# Nanobody variants against a Mesorhizobium DUF982 protein

The site on this DUF982 domain-containing protein from Mesorhizobium posed a mixed chemical problem. A binder had to satisfy the polar backbone of an exposed strand while covering helical surfaces where nonpolar side chains lay among polar ones. All structures and binding changes described here were predicted by computation, not observed in experiments.

Target sequence: MKGSRPVISLLDFDILSRALTSAIRESPESDSMVQARELVCLYTGKKSADQNLIAALLHASRAQLDVEASKTNRPARID

Starting nanobody sequence: EVQLVESGGGLVKPGGSLRLSCAASGRSISNYNMAWFRQAPGKEREFVSAIVITDVLLYADSVKGRFTISRDNAKNSLYLQMNSLRAEDTAVYYCAAQPTNAWLGSSGRYDYWGQGTLVTVSS

Predicted structure:
């Protein structure tokens, strides 16, 4: 039963993961799990959120934040 | 290191079906986001579908409802069932893997690639 697999478009996943990244950046002291759950509930209009989708968004947001940190510490040009 | 080999491509008439397979070796695909990309002659490689490590399924709008991605962790294989094929689906199809990264639709974010399998949809 718990093997349900959520389906989402690439565009919607990208929108949600970027929104989550922005939320974490703006409120780094807040619980990112709660932030992700709230975004999924807003997106679906439901009172609960699929845990696999929450986990996927957190993974994507972590990767986005890691890339942002890497770009700030990297030379911007090749001289 | 993950090695990926696609198979199942071929010539099919419009409206037909094909099932692509991607056999992985080296490491278990259960720890990777797996995706299919395709490249038509003269076009850039484009995202088709992905299955993330948490089993969320993603599809490009152009294939949603016609293509189904799946994986079999016991066989370490990824599949793409393609139904209702159209001429515009003609392309080389690539299997790709990334460790837990964002940008599931960006080919440059995938570390491991197969050699591709050709799908031709023609009368």
């Amino acid at each position: 039963m718990k093997g349900s697999r959520p389906v989402i478009s690439l565009l919607d996943f990208d929108i949600l993961s970027r929104a989550l990244t922005s939320a974490i950046r703006e409120s780094p002291e807040s619980d990112s799990m709660v932030q992700a759950r709230e975004l999924v509930c807003l997106y679906t209009g439901k009172k609960s959120a699929d845990q696999n989708l929450i986990a996927a968004l957190l993974h994507a947001s972590r990767a986005q934040l890691d890339v942002e940190a890497s770009k700030t510490n990297r030379p911007a040009r090749i001289d | 290191e993950v090695q990926l080999v696609e198979s199942g491509g071929g010539l099919v008439k419009p409206g037909g079906s094909l099932r692509l397979s991607c056999a992985a070796s080296g490491r278990s695909i259960s720890n990777y986001n797996m995706a299919w990309f395709r490249q038509a002659p003269g076009k850039e490689r484009e995202f088709v579908s992905a299955i993330v490590i948490t089993d969320v399924l993603l599809y490009a709008d152009s294939v949603k409802g016609r293509f189904t991605i799946s994986r079999d962790n016991a066989k370490n294989s990824l599949y793409l069932q393609m139904n209702s094929l159209r001429a515009e689906d003609t392309a080389v199809y690539y299997c790709a893997a990334q460790p837990t990264n964002a940008w599931l639709g960006s080919s440059g974010r995938y570390d491991y690639w197969g050699q591709g399998t050709l799908v031709t949809v023609s009368s």

Residues were numbered sequentially along each chain, not by an antibody scheme. Initially, the binder's CDR2 ran along target residues Arg5 to Ile8 and reached Asn52, while its CDR3 met target Phe13, Ala60 and Gln64. Each variant was made from, and compared with, the best design so far, termed the baseline.

## Val56Tyr

Predicted binding with Val56Tyr worsened. In the baseline, this CDR2 valine rested against target Pro6, Asn52 and Leu53, whereas the variant could not be placed on the target with confidence. A space bounded by both loop and helix may have been too tight for an aromatic ring.

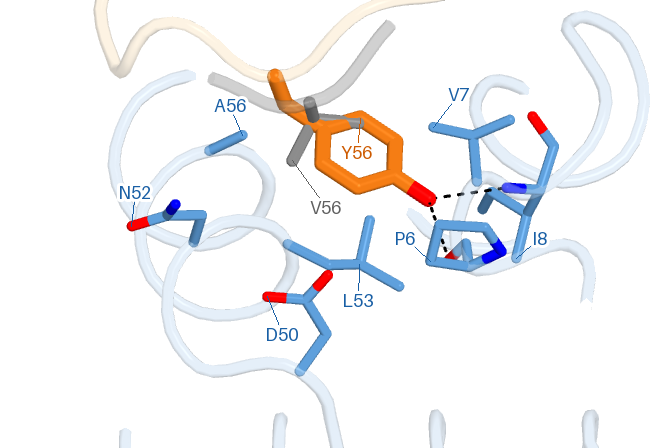
Val56Tyr is shown near target Pro6, Asn52 and Leu53, with the old side chain gray, the new one orange and target residues blue. In every panel, a dashed line is a polar contact in that particular model; the text follows the consensus of the predictions, so the two can differ.

## Asn101Ala

Due to Asn101Ala, the modelled interaction was reinforced, and this variant became the baseline. The CDR3 asparagine had only grazed target Ala63, but alanine settled against target His59 and Ala60. A methyl group probably suited this helical surface better than an amide, which is costly to remove from water without a hydrogen-bond partner.

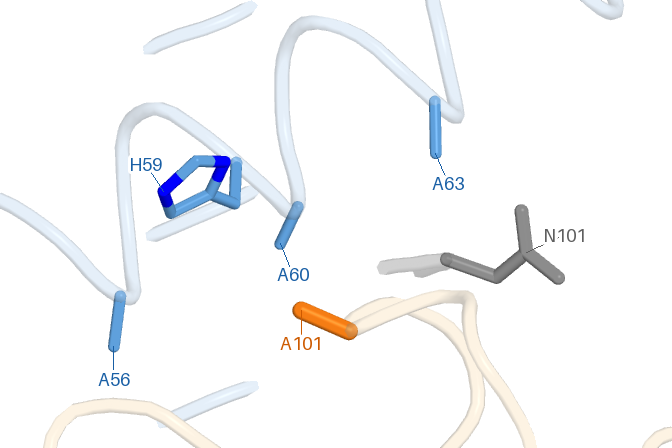
Asn101Ala is shown with target Ala56, His59, Ala60 and Ala63.

## Leu57Tyr

Following Leu57Tyr, the target was expected to be bound less well than by the baseline. Like leucine, the CDR2 tyrosine lay against target Arg5 and Val7 and paired its backbone with target Pro6 and Ile8. It also added a hydrogen bond to Arg5, so the contacts did not explain the decline.

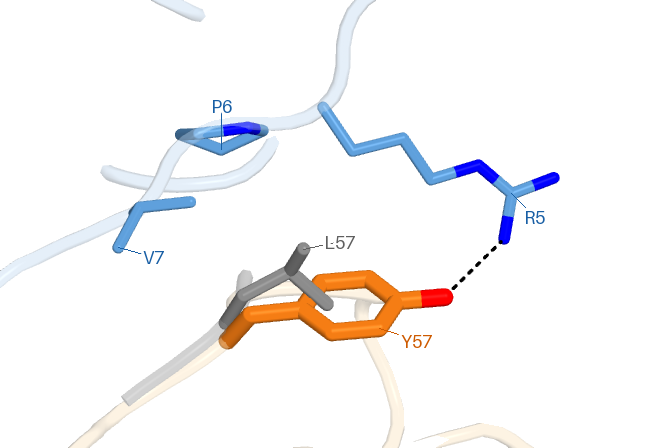
Leu57Tyr is shown beside target Arg5, Pro6 and Val7.

## Thr54Asn

Carrying Thr54Asn, the modelled complex appeared far less stable than the baseline. The CDR2 threonine had hydrogen-bonded to the backbone of target Asn52 and packed against that residue and target Ala55. No reliable binding arrangement emerged with asparagine. Although also polar, its amide may have had the wrong reach or geometry for this spot.

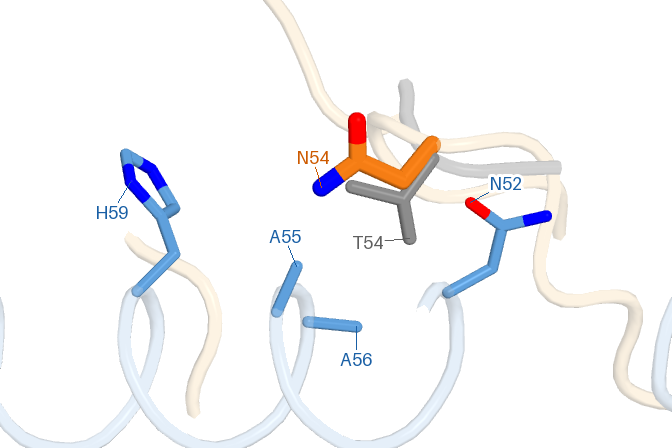
Thr54Asn is shown with target Asn52, Ala55, Ala56 and His59.

## Ala102Leu/Trp103Leu

Predicted binding with Ala102Leu/Trp103Leu held about level, and the baseline was retained. In CDR3, residue 102 exchanged target Ala60 for Gln64, while residue 103 left target Ala63, Gln64 and Val67 and merely brushed target Asp14 and Arg18.

Elsewhere, target His59 lost its contact with binder Ala101 but gained a hydrogen bond from binder Asn33 and packing from binder Ile53. Binder Val52 also reached target Ala56. These gains may have offset the loss of the tryptophan's broad surface.

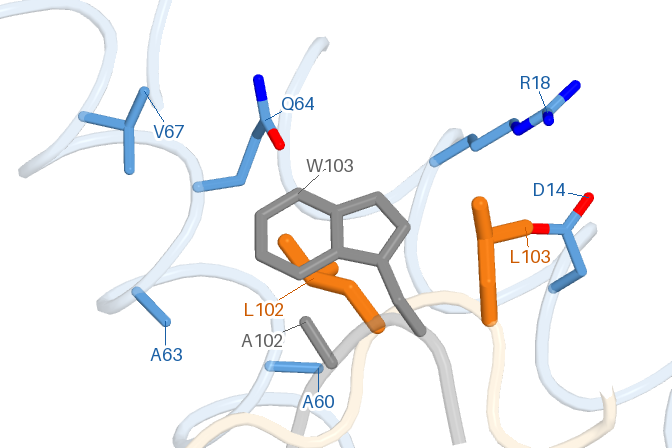
Ala102Leu/Trp103Leu is shown with target Asp14, Arg18, Ala60, Ala63, Gln64 and Val67.

## Asp55Gly

Due to Asp55Gly, the computed interaction was severely undermined. The CDR2 aspartate had lain against target Arg5, and the glycine variant had no dependable placement. Glycine removed a negative charge beside the arginine and probably loosened the loop, either of which could have contributed.

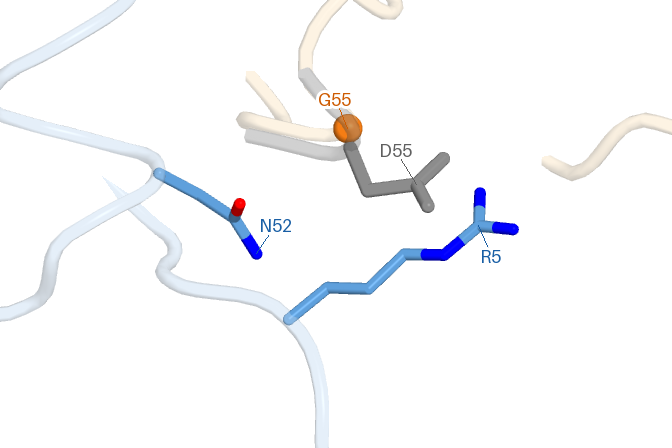
Asp55Gly is shown near target Arg5 and Asn52.

## Leu58Val

Following Leu58Val, the target was predicted to be bound far better, and the edit joined Asn101Ala in the baseline. The CDR2 leucine had touched target Ile8, Leu10 and Phe13, of which valine kept only Leu10. However, binder Tyr59 gained backbone-to-backbone hydrogen bonds with target Ile8 and Leu10, and binder Val52 met target Ala56. Valine is shorter and favors extended backbones, so it plausibly let the strands pair more closely, outweighing the lost packing.

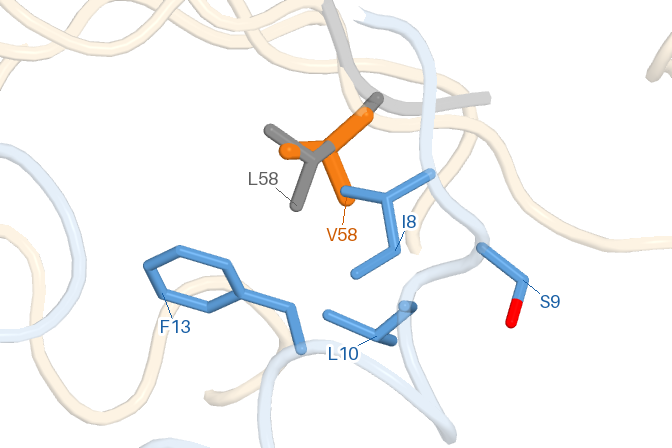
Leu58Val is shown with target Ile8, Ser9, Leu10 and Phe13.

## Thr54Gln

Carrying Thr54Gln, the modelled complex appeared about as stable as the baseline, which stayed unchanged. Threonine's hydrogen bond to the backbone of target Asn52 gave way to a bond from the binder's own backbone to that residue. Glutamine extended the packing from target Ala55 to Asn52 and Ala56, but binder Val52 lost contact with Ala56. The exchange seemed roughly even.

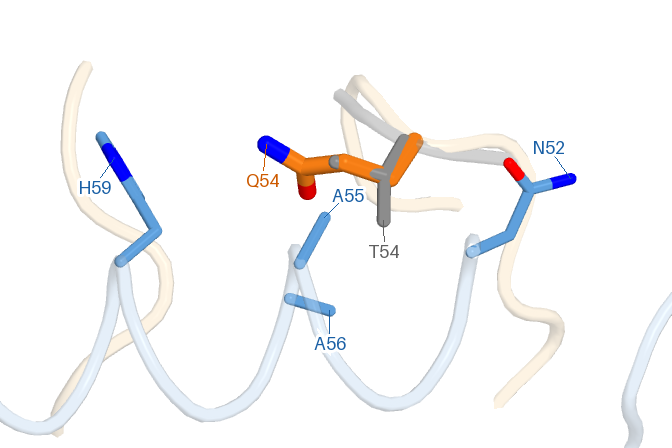
Thr54Gln is shown beside target Asn52, Ala55, Ala56 and His59.

## Val52Tyr/Asp55Asn

Predicted binding with Val52Tyr/Asp55Asn worsened sharply. In the baseline CDR2, Val52 touched target Ala56 and Asp55 formed a salt bridge with target Arg5. The variant's position on the target was uncertain. Crowding by tyrosine and loss of the negative charge were both plausible causes, but their effects could not be separated.

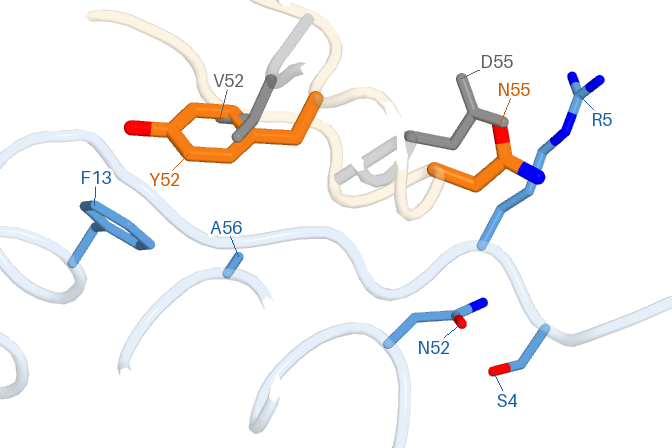
Val52Tyr/Asp55Asn is shown with target Arg5, Phe13, Asn52 and Ala56.

## Trp103Asp

Due to Trp103Asp, the modelled interaction was weakened. The CDR3 tryptophan had covered target Ala63, Gln64 and Val67, whereas aspartate sat near the similarly charged target Asp14. Binder Val52 also parted from target Ala56. Lost packing and charge repulsion probably both played a part.

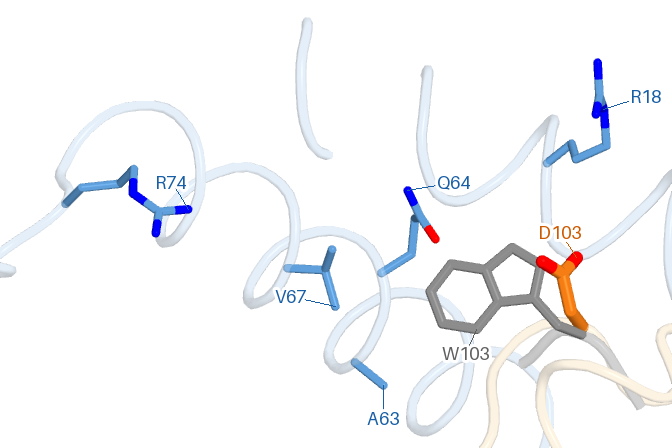
Trp103Asp is shown with target Arg18, Ala63, Gln64 and Val67.

## Ile51Glu/Arg109Ile

Following Ile51Glu/Arg109Ile, the target was expected to be bound more weakly than by the baseline. In CDR2, glutamate turned a marginal contact with target Arg5 into a salt bridge. In CDR3, residue 109 had no consistent target contact in either form, and binder Thr100 lost its packing against target Ala63. The added ion pair was not enough to yield a gain, and neither edit could be blamed individually.

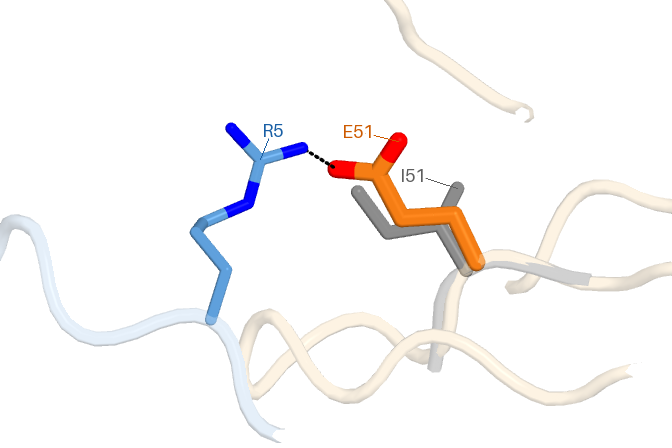
Ile51Glu is shown beside target Arg5.

## Asp55Lys

Carrying Asp55Lys, the computed complex appeared much less stable than the baseline. The CDR2 aspartate had formed a salt bridge with target Arg5, and no trustworthy arrangement was found with lysine. Repulsion between positive charges was plausible, although the glycine result suggested that losing the aspartate was damaging in itself.

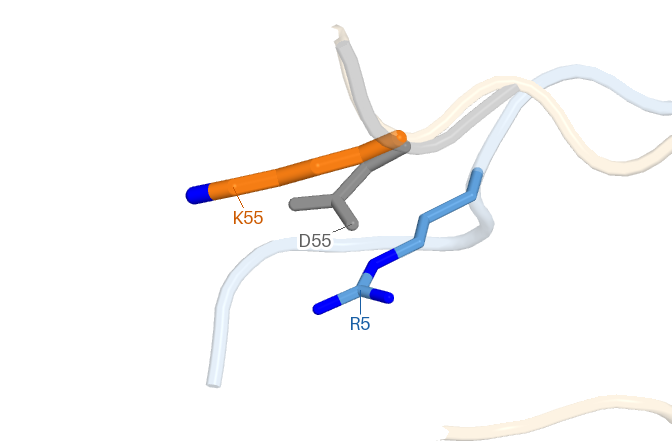
Asp55Lys is shown with target Arg5.

## Leu57Val

Predicted binding with Leu57Val fell steeply. Valine preserved this CDR2 position's packing against target Arg5 and Val7 and its backbone bonds to target Pro6 and Ile8, and binder Ile51 gained contact with Arg5. However, binder Val52, Ala102 and Trp103 lost target Ala56, Ala60 and Ala63, respectively. The shorter side chain may have shifted the binder away from the helix. The substitution favored at position 58 thus did not transfer to its neighbor.

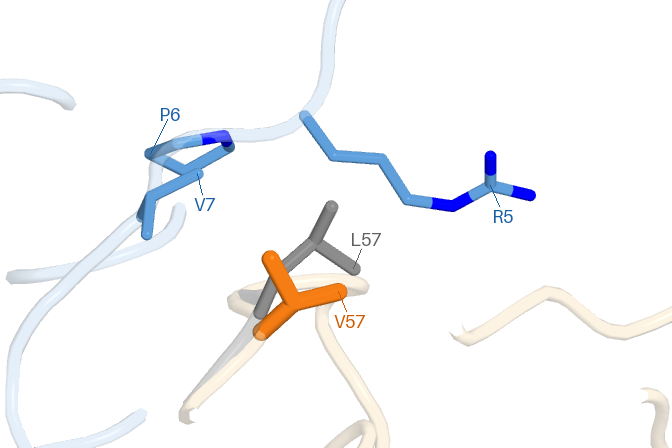
Leu57Val is shown near target Arg5, Pro6 and Val7.

## Ile53Gln

Due to Ile53Gln, the computed interaction was undermined. The CDR2 isoleucine had lightly touched target His59, while glutamine found no lasting partner. Binder Thr54 gained a backbone hydrogen bond to target Asn52, and binder Val52 lost target Ala56. These small shifts did not clearly account for the result.

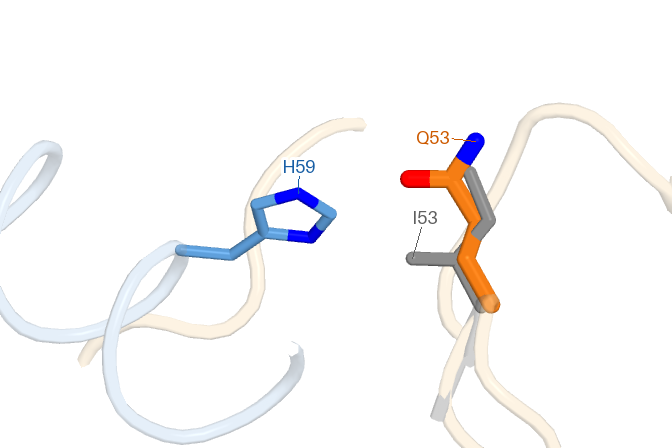
Ile53Gln is shown beside target His59.

## Ala102Leu

Following Ala102Leu, the target was predicted to be bound far less well than by the baseline. This CDR3 residue moved from target Ala60 to Ala63 and Gln64, and binder Trp103 lost its hold on target Ala63, Gln64 and Val67. Leucine apparently displaced its large neighbor. Such competition could explain why it was tolerated alongside Trp103Leu, although that variant had an earlier baseline.

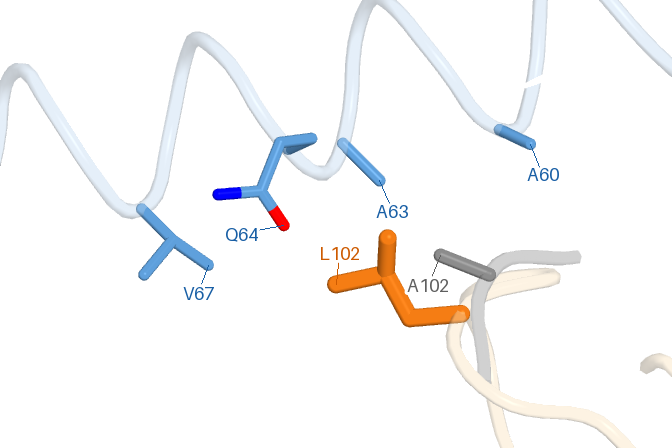
Ala102Leu is shown with target Ala60, Ala63, Gln64 and Val67.

## Val52Leu/Thr54Gln

Carrying Val52Leu/Thr54Gln, the modelled complex appeared more stable than the baseline, and both CDR2 edits were kept. Residue 52 switched from target Ala56 to Phe13. In place of threonine's contacts, Gln54 packed against target Asn52, Ala55 and Ala56, bonded through its backbone to Asn52, and hydrogen-bonded to target His59. Binder Thr100 and Ala101 lost target Ala63 and Ala60, respectively.

Because Thr54Gln alone had been neutral on the same baseline, the gain appeared to require Leu52, whose longer nonpolar side chain reached the aromatic ring. Whether it also required Gln54 was not tested.

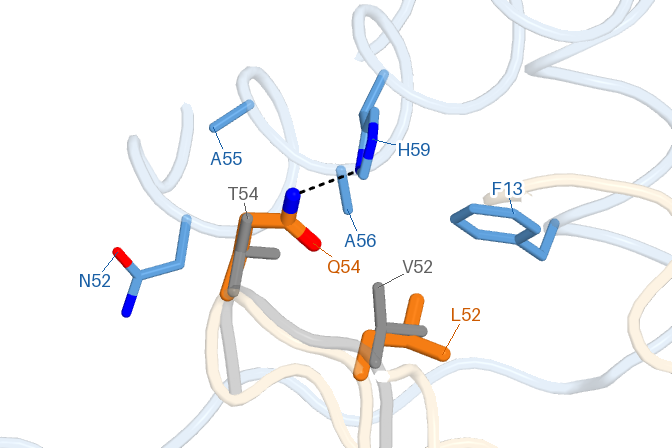
Val52Leu/Thr54Gln is shown with target Phe13, Asn52, Ala55, Ala56 and His59.

## Val52Leu/Thr54Gln/Leu58Val/Asn101Ala

The best design overall carried Val52Leu/Thr54Gln/Leu58Val/Asn101Ala. It was predicted to bind far better than the starting nanobody, and its interface was modelled with confidence.

Final sequence: EVQLVESGGGLVKPGGSLRLSCAASGRSISNYNMAWFRQAPGKEREFVSAILIQDVLVYADSVKGRFTISRDNAKNSLYLQMNSLRAEDTAVYYCAAQPTAAWLGSSGRYDYWGQGTLVTVSS

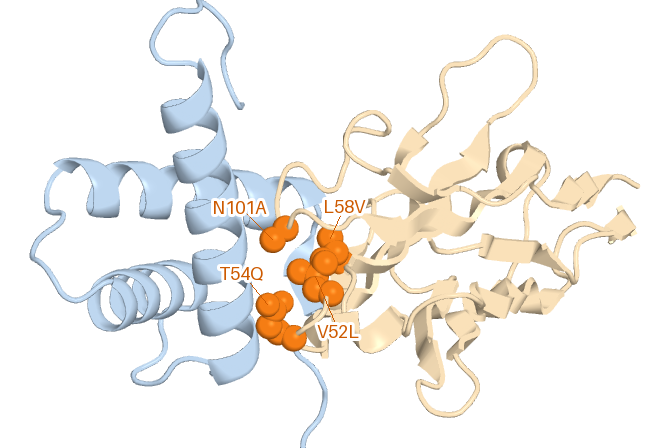
The whole final complex is shown with the target pale blue, the binder pale orange and the side chains that differ from the start as orange spheres.

Along the target strand, the predictions favored backbone pairing through binder residues 57 and 59, with leucine at 57 and compact valines at 56 and 58. They also favored an acidic binder Asp55 opposite target Arg5. Nonpolar side chains covered the adjoining patch, with binder Phe47 and Val58 on target Leu10, and binder Leu52 and Leu104 on target Phe13, although positions 47, 59 and 104 were never varied. Along the helix from target Asn52 to Val67, the preferred binder combined Gln54 with small alanines at 101 and 102 and a broad tryptophan at 103.

The predictions argued against removing or reversing the charge at binder position 55, and against tyrosine at 56 or 57, valine at 57, asparagine at 54, glutamine at 53, aspartate at 103 and leucine at 102 beside Trp103. An extra hydrogen bond or salt bridge did not guarantee better predicted binding. The favored side chains were those that let the binder pair with the strand while staying against the helix.